User: A tryptophan, with its broad aromatic face, stands out in the binding site of this GbsR/MarR family transcriptional regulator from Devosiaceae.

The target sequence is: MNDAADKFIEKMGLVSQGEGGPRIAGRIFGLMIVEGRAFSLQEIAERLEISKASASTNARLLANRGVLRLTSRKGVRQDFYELVPDPYRQMIQTVSEGMASIATEIAEAEADFPEDESGAKTRVRELVAFYRETADVFAAWAAKSQPGSKPR

The starting nanobody is: QVQLQESGGGLVQAGGSLRLSCAASGSLSSLYLMGWYRQAPGKEREFVAGILSTGTILYADSVKGRFTISRDNAKNTVYLQMNSLKPEDTAVYYCAVLDFPRFGPFAQGVGIRAYWGQGTQVTVSS

Computed backbone of the complex, before any changes:
Amino acid sequence: MNDAADKFIEKMGLVSQGEGGPRIAGRIFGLMIVEGRAFSLQEIAERLEISKASASTNARLLANRGVLRLTSRKGVRQDFYELVPDPYRQMIQTVSEGMASIATEIAEAEADFPEDESGAKTRVRELVAFYRETADVFAAWAAKSQPGSKPR
Amino acid sequence: QVQLQESGGGLVQAGGSLRLSCAASGSLSSLYLMGWYRQAPGKEREFVAGILSTGTILYADSVKGRFTISRDNAKNTVYLQMNSLKPEDTAVYYCAVLDFPRFGPFAQGVGIRAYWGQGTQVTVSS
Repeated sequence: MNDAADKFIEKMGLVSQGEGGPRIAGRIFGLMIVEGRAFSLQEIAERLEISKASASTNARLLANRGVLRLTSRKGVRQDFYELVPDPYRQMIQTVSEGMASIATEIAEAEADFPEDESGAKTRVRELVAFYRETADVFAAWAAKSQPGSKPR
Repeated sequence: QVQLQESGGGLVQAGGSLRLSCAASGSLSSLYLMGWYRQAPGKEREFVAGILSTGTILYADSVKGRFTISRDNAKNTVYLQMNSLKPEDTAVYYCAVLDFPRFGPFAQGVGIRAYWGQGTQVTVSS
């Protein structure tokens, strides 16, 4: 591990704080970028000098955001985390899918509102449109963000 | 807060052209989209075109090749050039800014602040 790598890992911790996320999540992300391989929770905890519980919490946060994925190996009881390919594109896609899912849930609820009520159905319908429209924007953005994934 | 100043629009024959503009003032985060949505009578509002603060340009499929969006960074203004207009393009066009103050790989959820213009009628006669 060289000095530049350590500085990068700590810099990513500060980037995470600037996004409103935990510093440890940024440090895990930085570690994954520098090393380019899968890590067990124990390895993450040792390399970053954090508890295994903190490693687990923050690795799951990154996996839920779509930038890490959980893997397991046959015959090994440990869980491993690794960067997804093209993690920024995958994060954008995950956000799009989440917003589309919310739009579906709200649309189902909207069906139960009477049309003549105090304008509530209209406001709920506008909320559905907002999530659906925003999901479409993120989907279009994810499609544009595939510079290394184009066929040769 | 963000204030939007829209201009453009009007009545045009099919095949014609119009240009919309939208100037934004106020505080925006480092990631935002400026662009247009449109709403035809009896239909849901739909995305038309937008520019992300990163420079990425997005178009709805229905307008690709006919509409061009551009930005004047000095004036913080976006322009929508609408060519080869069809009666189906008739709608109220809303300038929109979607601001993403909490976006990235480490934030949980997506904080979105949406700002809308007053709307500009575009009518394309057959």

How do they meet?

Expert: Every structure and binding effect here comes from prediction, not measurement. With each chain numbered sequentially, that tryptophan is the target's Trp141, contacted by all three CDRs. CDR3 also reaches a pocket around target Phe29, while framework residues form salt bridges with target Arg132 and Glu133. All substitutions are in the nanobody, and each mutant is compared with its parent, the best design so far.

User: What do Phe100 to Arg and Pro105 to Leu do in CDR3?

Expert: The pair is predicted to be very harmful. Phe100 lies against target Phe138, and Pro105 against target Val67 and Tyr88, but the mutant has no reliable pose. Charge may suit that nonpolar surface poorly, though either substitution could be responsible.

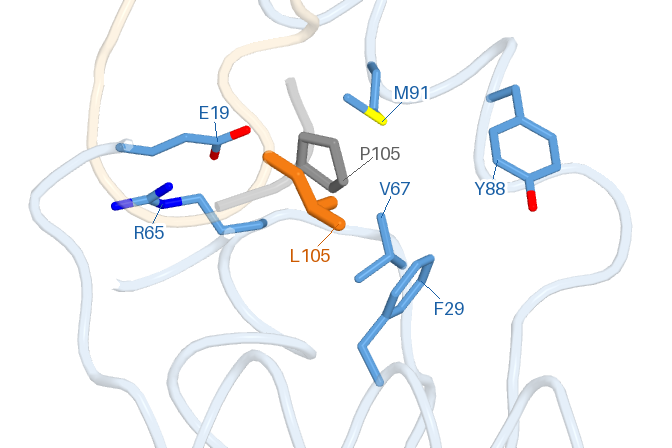
Pro105 to Leu near target Val67 and Tyr88, with the old side chain gray, the new one orange and target residues blue. Throughout, dashed lines are the polar contacts of just the one model drawn; only those that persist from model to model count as bonds in the text.

User: And Pro105 to Met alone?

Expert: This is a better predicted binder and becomes the parent. Met105 keeps proline's contacts, adds target Phe29 and Pro87, and makes a backbone hydrogen bond to target Glu19. Its flexible chain probably fills the hollow more fully, and its backbone offers an NH that proline lacks.

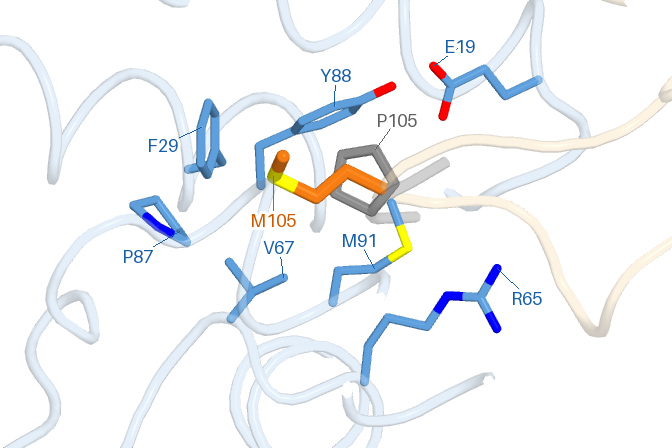
Pro105 to Met among target Glu19, Phe29, Pro87 and Tyr88.

User: Next door, Phe106 to Tyr?

Expert: The predicted effect is strongly negative. Phe106 nestles among target Met12, Val15, Ser16, Glu19, Ala25, Gly26, Phe29 and Leu62; with tyrosine, no convincing complex forms. The pocket probably lacks room or a partner for the hydroxyl.

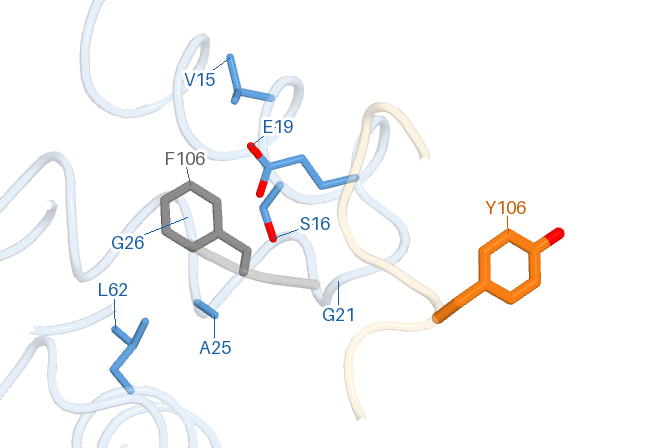
Phe106 to Tyr, overlaid on the parent's pose, near target Val15, Ala25 and Leu62.

User: What about Leu33 to Phe in CDR1 with Leu52 to Thr in CDR2?

Expert: They are computed to be highly unfavorable. Leu33 only grazes target Val137, Leu52 rests on Trp141, and the mutant finds no dependable placement. Crowding at the first or lost packing at the second could explain it.

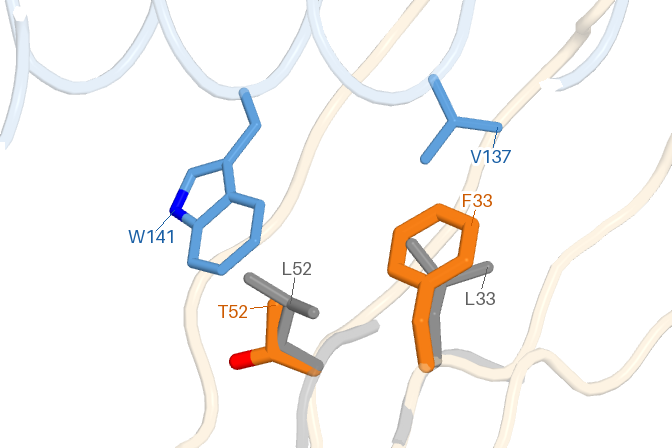
Leu33 to Phe and Leu52 to Thr, overlaid near target Val137 and Trp141.

User: Back in CDR3, Gln108 to Asp with Ala114 to Ile?

Expert: These are predicted to be helpful, and both carry forward. Position 108 trades packing on target Leu61 for faint contact with Gly20 and Arg65. Ile114 presses on target Phe130, which alanine scarcely reaches, and the binder's Ile112 gains target Thr134. Added hydrophobic contact is a plausible cause, though neither substitution is isolated.

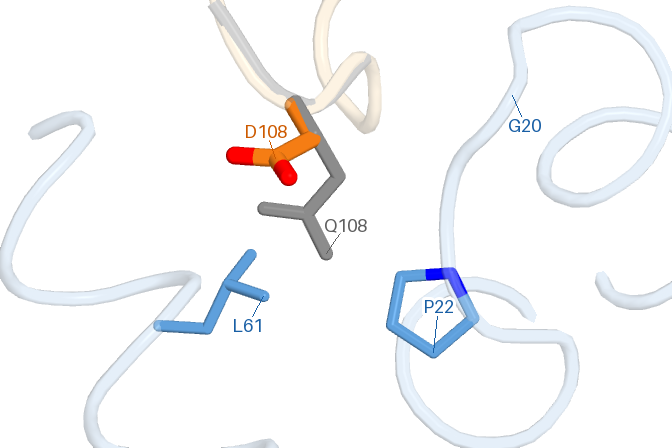
Gln108 to Asp near target Gly20, Pro22 and Leu61.

User: How about Arg102 to Lys and Gly109 to Pro?

Expert: The predicted effect is positive, so this mutant is the new parent. Lys102 brushes target Glu19 as arginine does. Gly109 hardly touches the target, whereas Pro109 takes over target Val95 and Met99 from the binder's Val110. Asp108 gains a salt bridge with target Arg65, and Met105 reaches target Met91. Proline may help by stiffening the loop.

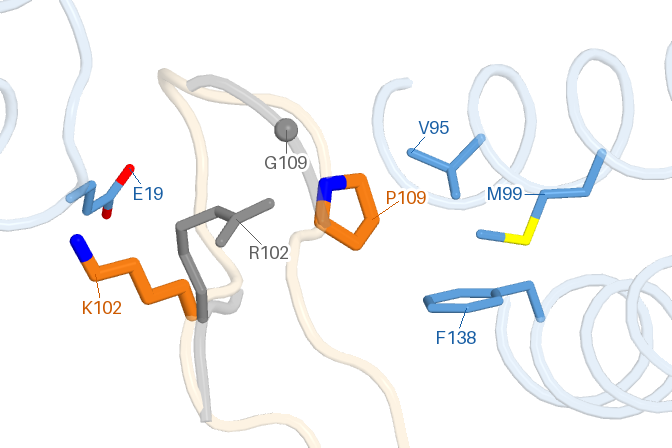
Gly109 to Pro and Arg102 to Lys in the mutant's pose, near target Glu19, Val95 and Met99.

User: Suppose Leu33 to Thr, Met105 to Glu and Ile112 to Asp come together?

Expert: That makes a far poorer predicted binder, without a credible pose. Leu33 has little contact to lose, but Met105 sits among target Phe29, Val67, Tyr88 and Met91, and Ile112 against Phe130, Thr134 and Phe138. Burying carboxylates in either largely nonpolar patch is probably costly.

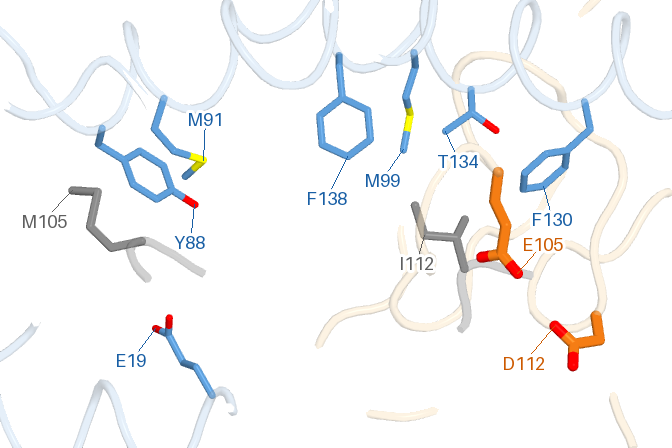
Met105 to Glu and Ile112 to Asp, overlaid near target Tyr88, Met91 and Phe130.

User: What does Gly104 to Val do?

Expert: It is predicted to be severely harmful. Gly104 hydrogen-bonds through its backbone to target Arg65, and valine leaves the pose uncertain. The loop may need glycine's small size or unusual backbone angles.

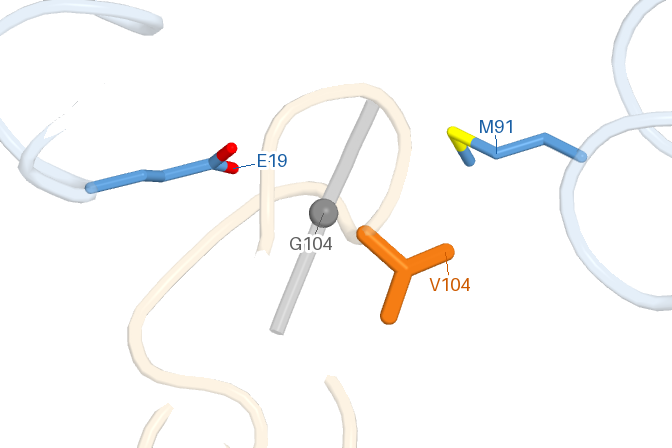
Gly104 to Val near target Glu19 and Met91.

User: And Leu58 to Tyr in CDR2, with Phe106 to Tyr?

Expert: This is computed to be very unfavorable. Leu58 covers target Ala140 and Trp141, Phe106 fills its pocket, and the mutant yields no trustworthy complex. Tyr106 has that effect alone, so little can be inferred about Tyr58.

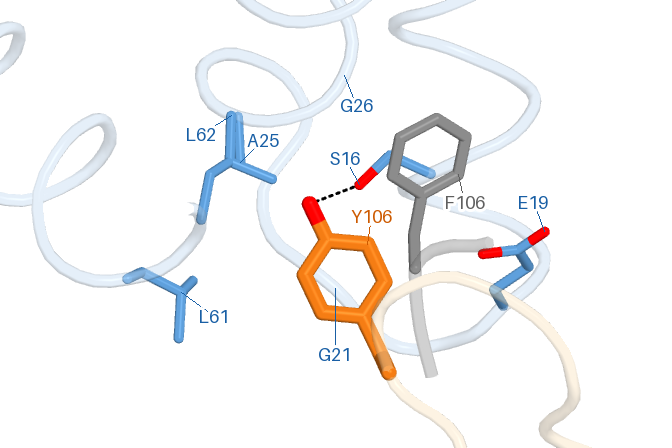
Phe106 to Tyr near target Ser16, Ala25 and Leu62.

User: What of Phe100 to Leu, Val110 to Ile and Gly111 to Val?

Expert: The trio gives a better predicted binder and becomes the parent. Position 100 moves from target Phe138 to Trp141, while the binder's Leu98 picks up Phe138. Position 110, previously without steady contact, now leans on target Arg65; position 111 still has none. Asp108 exchanges its salt bridge for packing on target Leu61, and Pro109 loses target Val95. Better overall packing may outweigh those losses, but no single substitution can be credited.

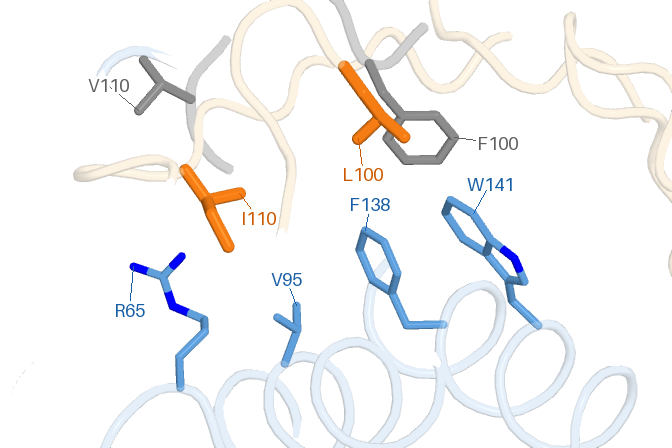
Phe100 to Leu and Val110 to Ile near target Arg65, Phe138 and Trp141.

User: Then Thr56 to Ser in CDR2 with Phe106 to Gly?

Expert: The predicted effect is sharply negative. Position 56 has only glancing contacts before and after, but Gly106 abandons the pocket and just skims target Gly20 and Gly21. The binder shifts, breaking its Glu44 salt bridge to target Arg132. Losing the ring is the likelier cause.

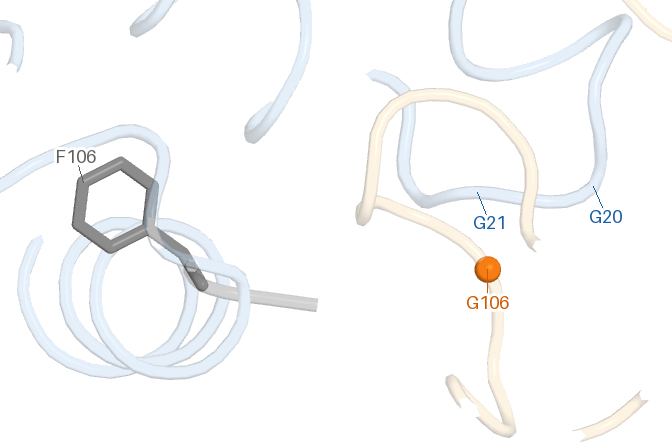
Phe106 to Gly in the mutant's pose, beside target Gly20 and Gly21.

User: Leu58 to Val with Gly104 to Leu?

Expert: Together they are predicted to be very harmful. Leu58's packing on target Ala140, Trp141 and Lys144 and Gly104's bond to Arg65 give way to an unresolved pose. This fits a need for glycine, though the shorter Val58 may contribute.

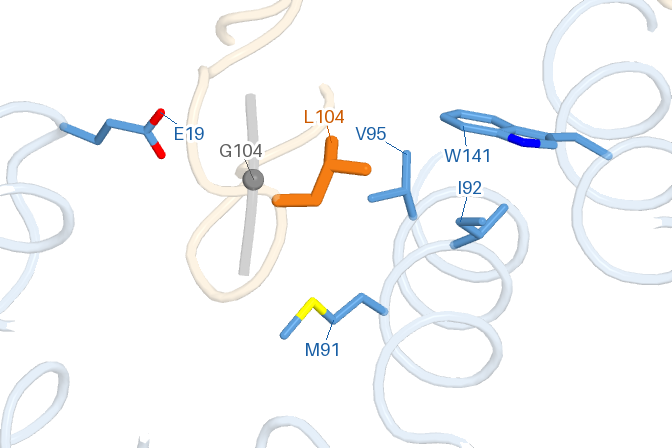
Gly104 to Leu near target Glu19, Met91 and Val95.

User: What if Gly104 to Met accompanies Met105 to His?

Expert: The mutant is a much poorer predicted binder. In a shifted pose, Met104 swaps target Arg65 for Val15, Ser16, Glu19 and Phe29, part of Phe106's usual pocket. His105 leaves methionine's hollow for target Gly20 and Gly21. The new contacts apparently cannot replace the original arrangement.

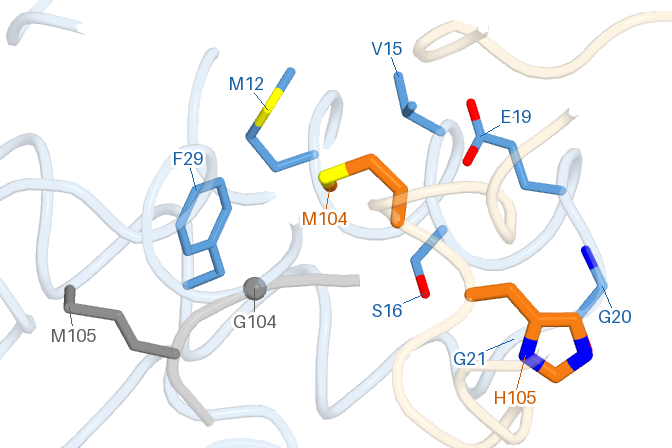
Gly104 to Met and Met105 to His in the mutant's pose, near target Glu19, Gly20 and Phe29.

User: How do Ile57 to Asp, Phe103 to Lys and Asp108 to His fare?

Expert: They are computed to be strongly unfavorable, with no settled pose. In the parent, Ile57 in CDR2 grazes target Lys144, Asp108 touches Leu61, and Phe103 fits among Met91, Phe138 and Trp141. Charge in that hydrophobic cluster is the main suspect, though it is not isolated.

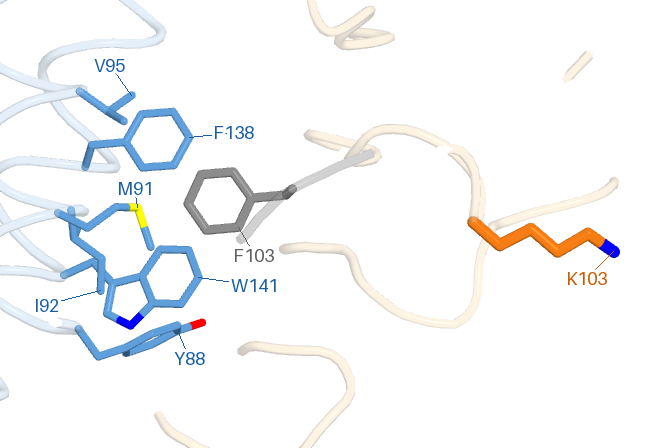
Phe103 to Lys, overlaid near target Met91, Phe138 and Trp141.

User: And Leu58 to Phe with Ala107 to Val?

Expert: Here the predicted effect is heavily negative. Phe58 keeps target Ala140 and Trp141 but trades Lys144 for Val137. Val107 touches target Glu19 and loses alanine's backbone bond to Arg65. The binder shifts, perhaps pushed by extra bulk at either position.

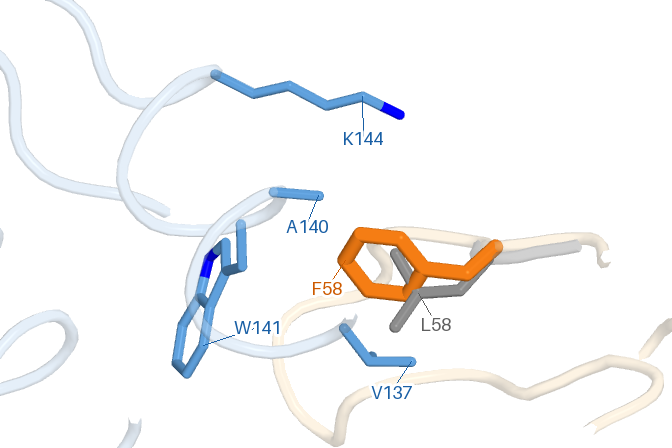
Leu58 to Phe in the mutant's pose, near target Val137, Ala140 and Trp141.

User: What about Leu98 to His in CDR3 with Gly104 to Val?

Expert: This is predicted to be highly harmful. Leu98 lies on target Val137 and Phe138, Gly104 bonds to Arg65, and the mutant has no reliable placement. Val104 alone is disruptive in an earlier parent, so histidine's part is unclear.

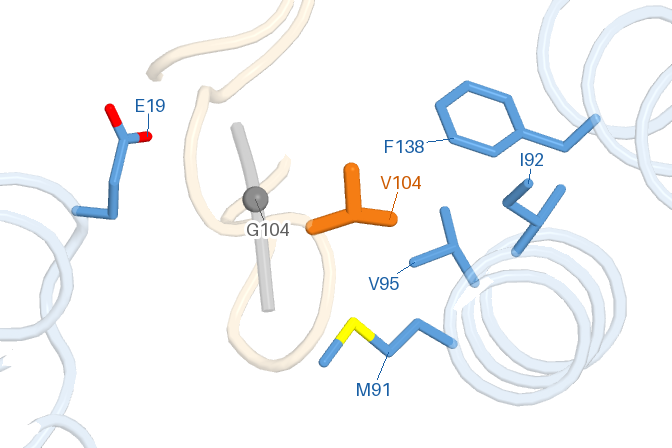
Gly104 to Val near target Glu19, Met91 and Ile92.

User: And Leu98 to Thr with Leu100 to Ser?

Expert: The result is a far poorer predicted binder, lacking a convincing pose. The leucines cover target Val137, Phe138 and Trp141, which short, polar side chains probably shield poorly.

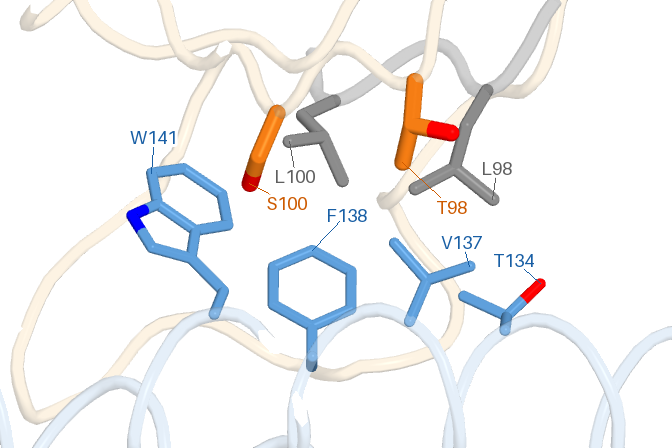
Leu98 to Thr and Leu100 to Ser near target Val137, Phe138 and Trp141.

User: Which design comes out best overall?

Expert: The one with Leu100, Lys102, Met105, Asp108, Pro109, Ile110, Val111 and Ile114, all in CDR3. It is a far better predicted binder than the start, with a confidently modelled interface.

Its sequence is: QVQLQESGGGLVQAGGSLRLSCAASGSLSSLYLMGWYRQAPGKEREFVAGILSTGTILYADSVKGRFTISRDNAKNTVYLQMNSLKPEDTAVYYCAVLDLPKFGMFADPIVIRIYWGQGTQVTVSS

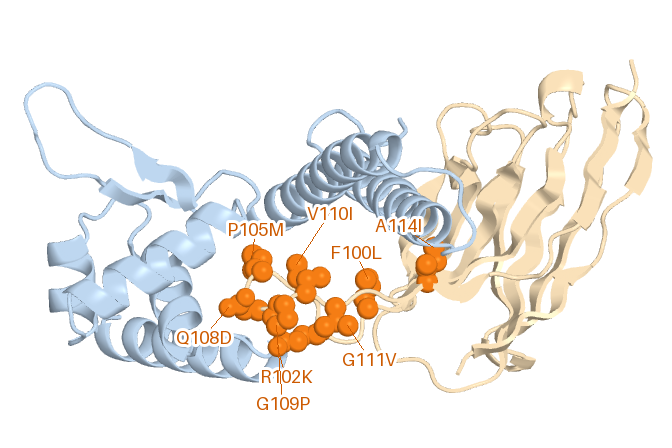
The whole final complex, with the target pale blue, the binder pale orange and changed side chains as orange spheres.

User: So what does this target want from a binder?

Expert: The predictions favor a closely fitted, hydrophobic CDR3. Single substitutions give the clearest evidence: Phe106 in the pocket around target Ala25 and Phe29, Met105 against target Val67 and Tyr88, and Gly104 bonding to target Arg65.

Combined substitutions and contacts suggest Phe103 and leucines at 52, 58, 98 and 100 for the target's Val137 to Trp141 surface, isoleucines at 112 and 114 for target Phe130, and a small Ala107. At the edge, framework Glu44 and Arg45 pair with target Arg132 and Glu133.

The predictions argue against a hydroxyl on the ring at 106, losing that ring, or adding bulk at 104. Less certainly, they disfavor charged or short polar side chains on the hydrophobic patches.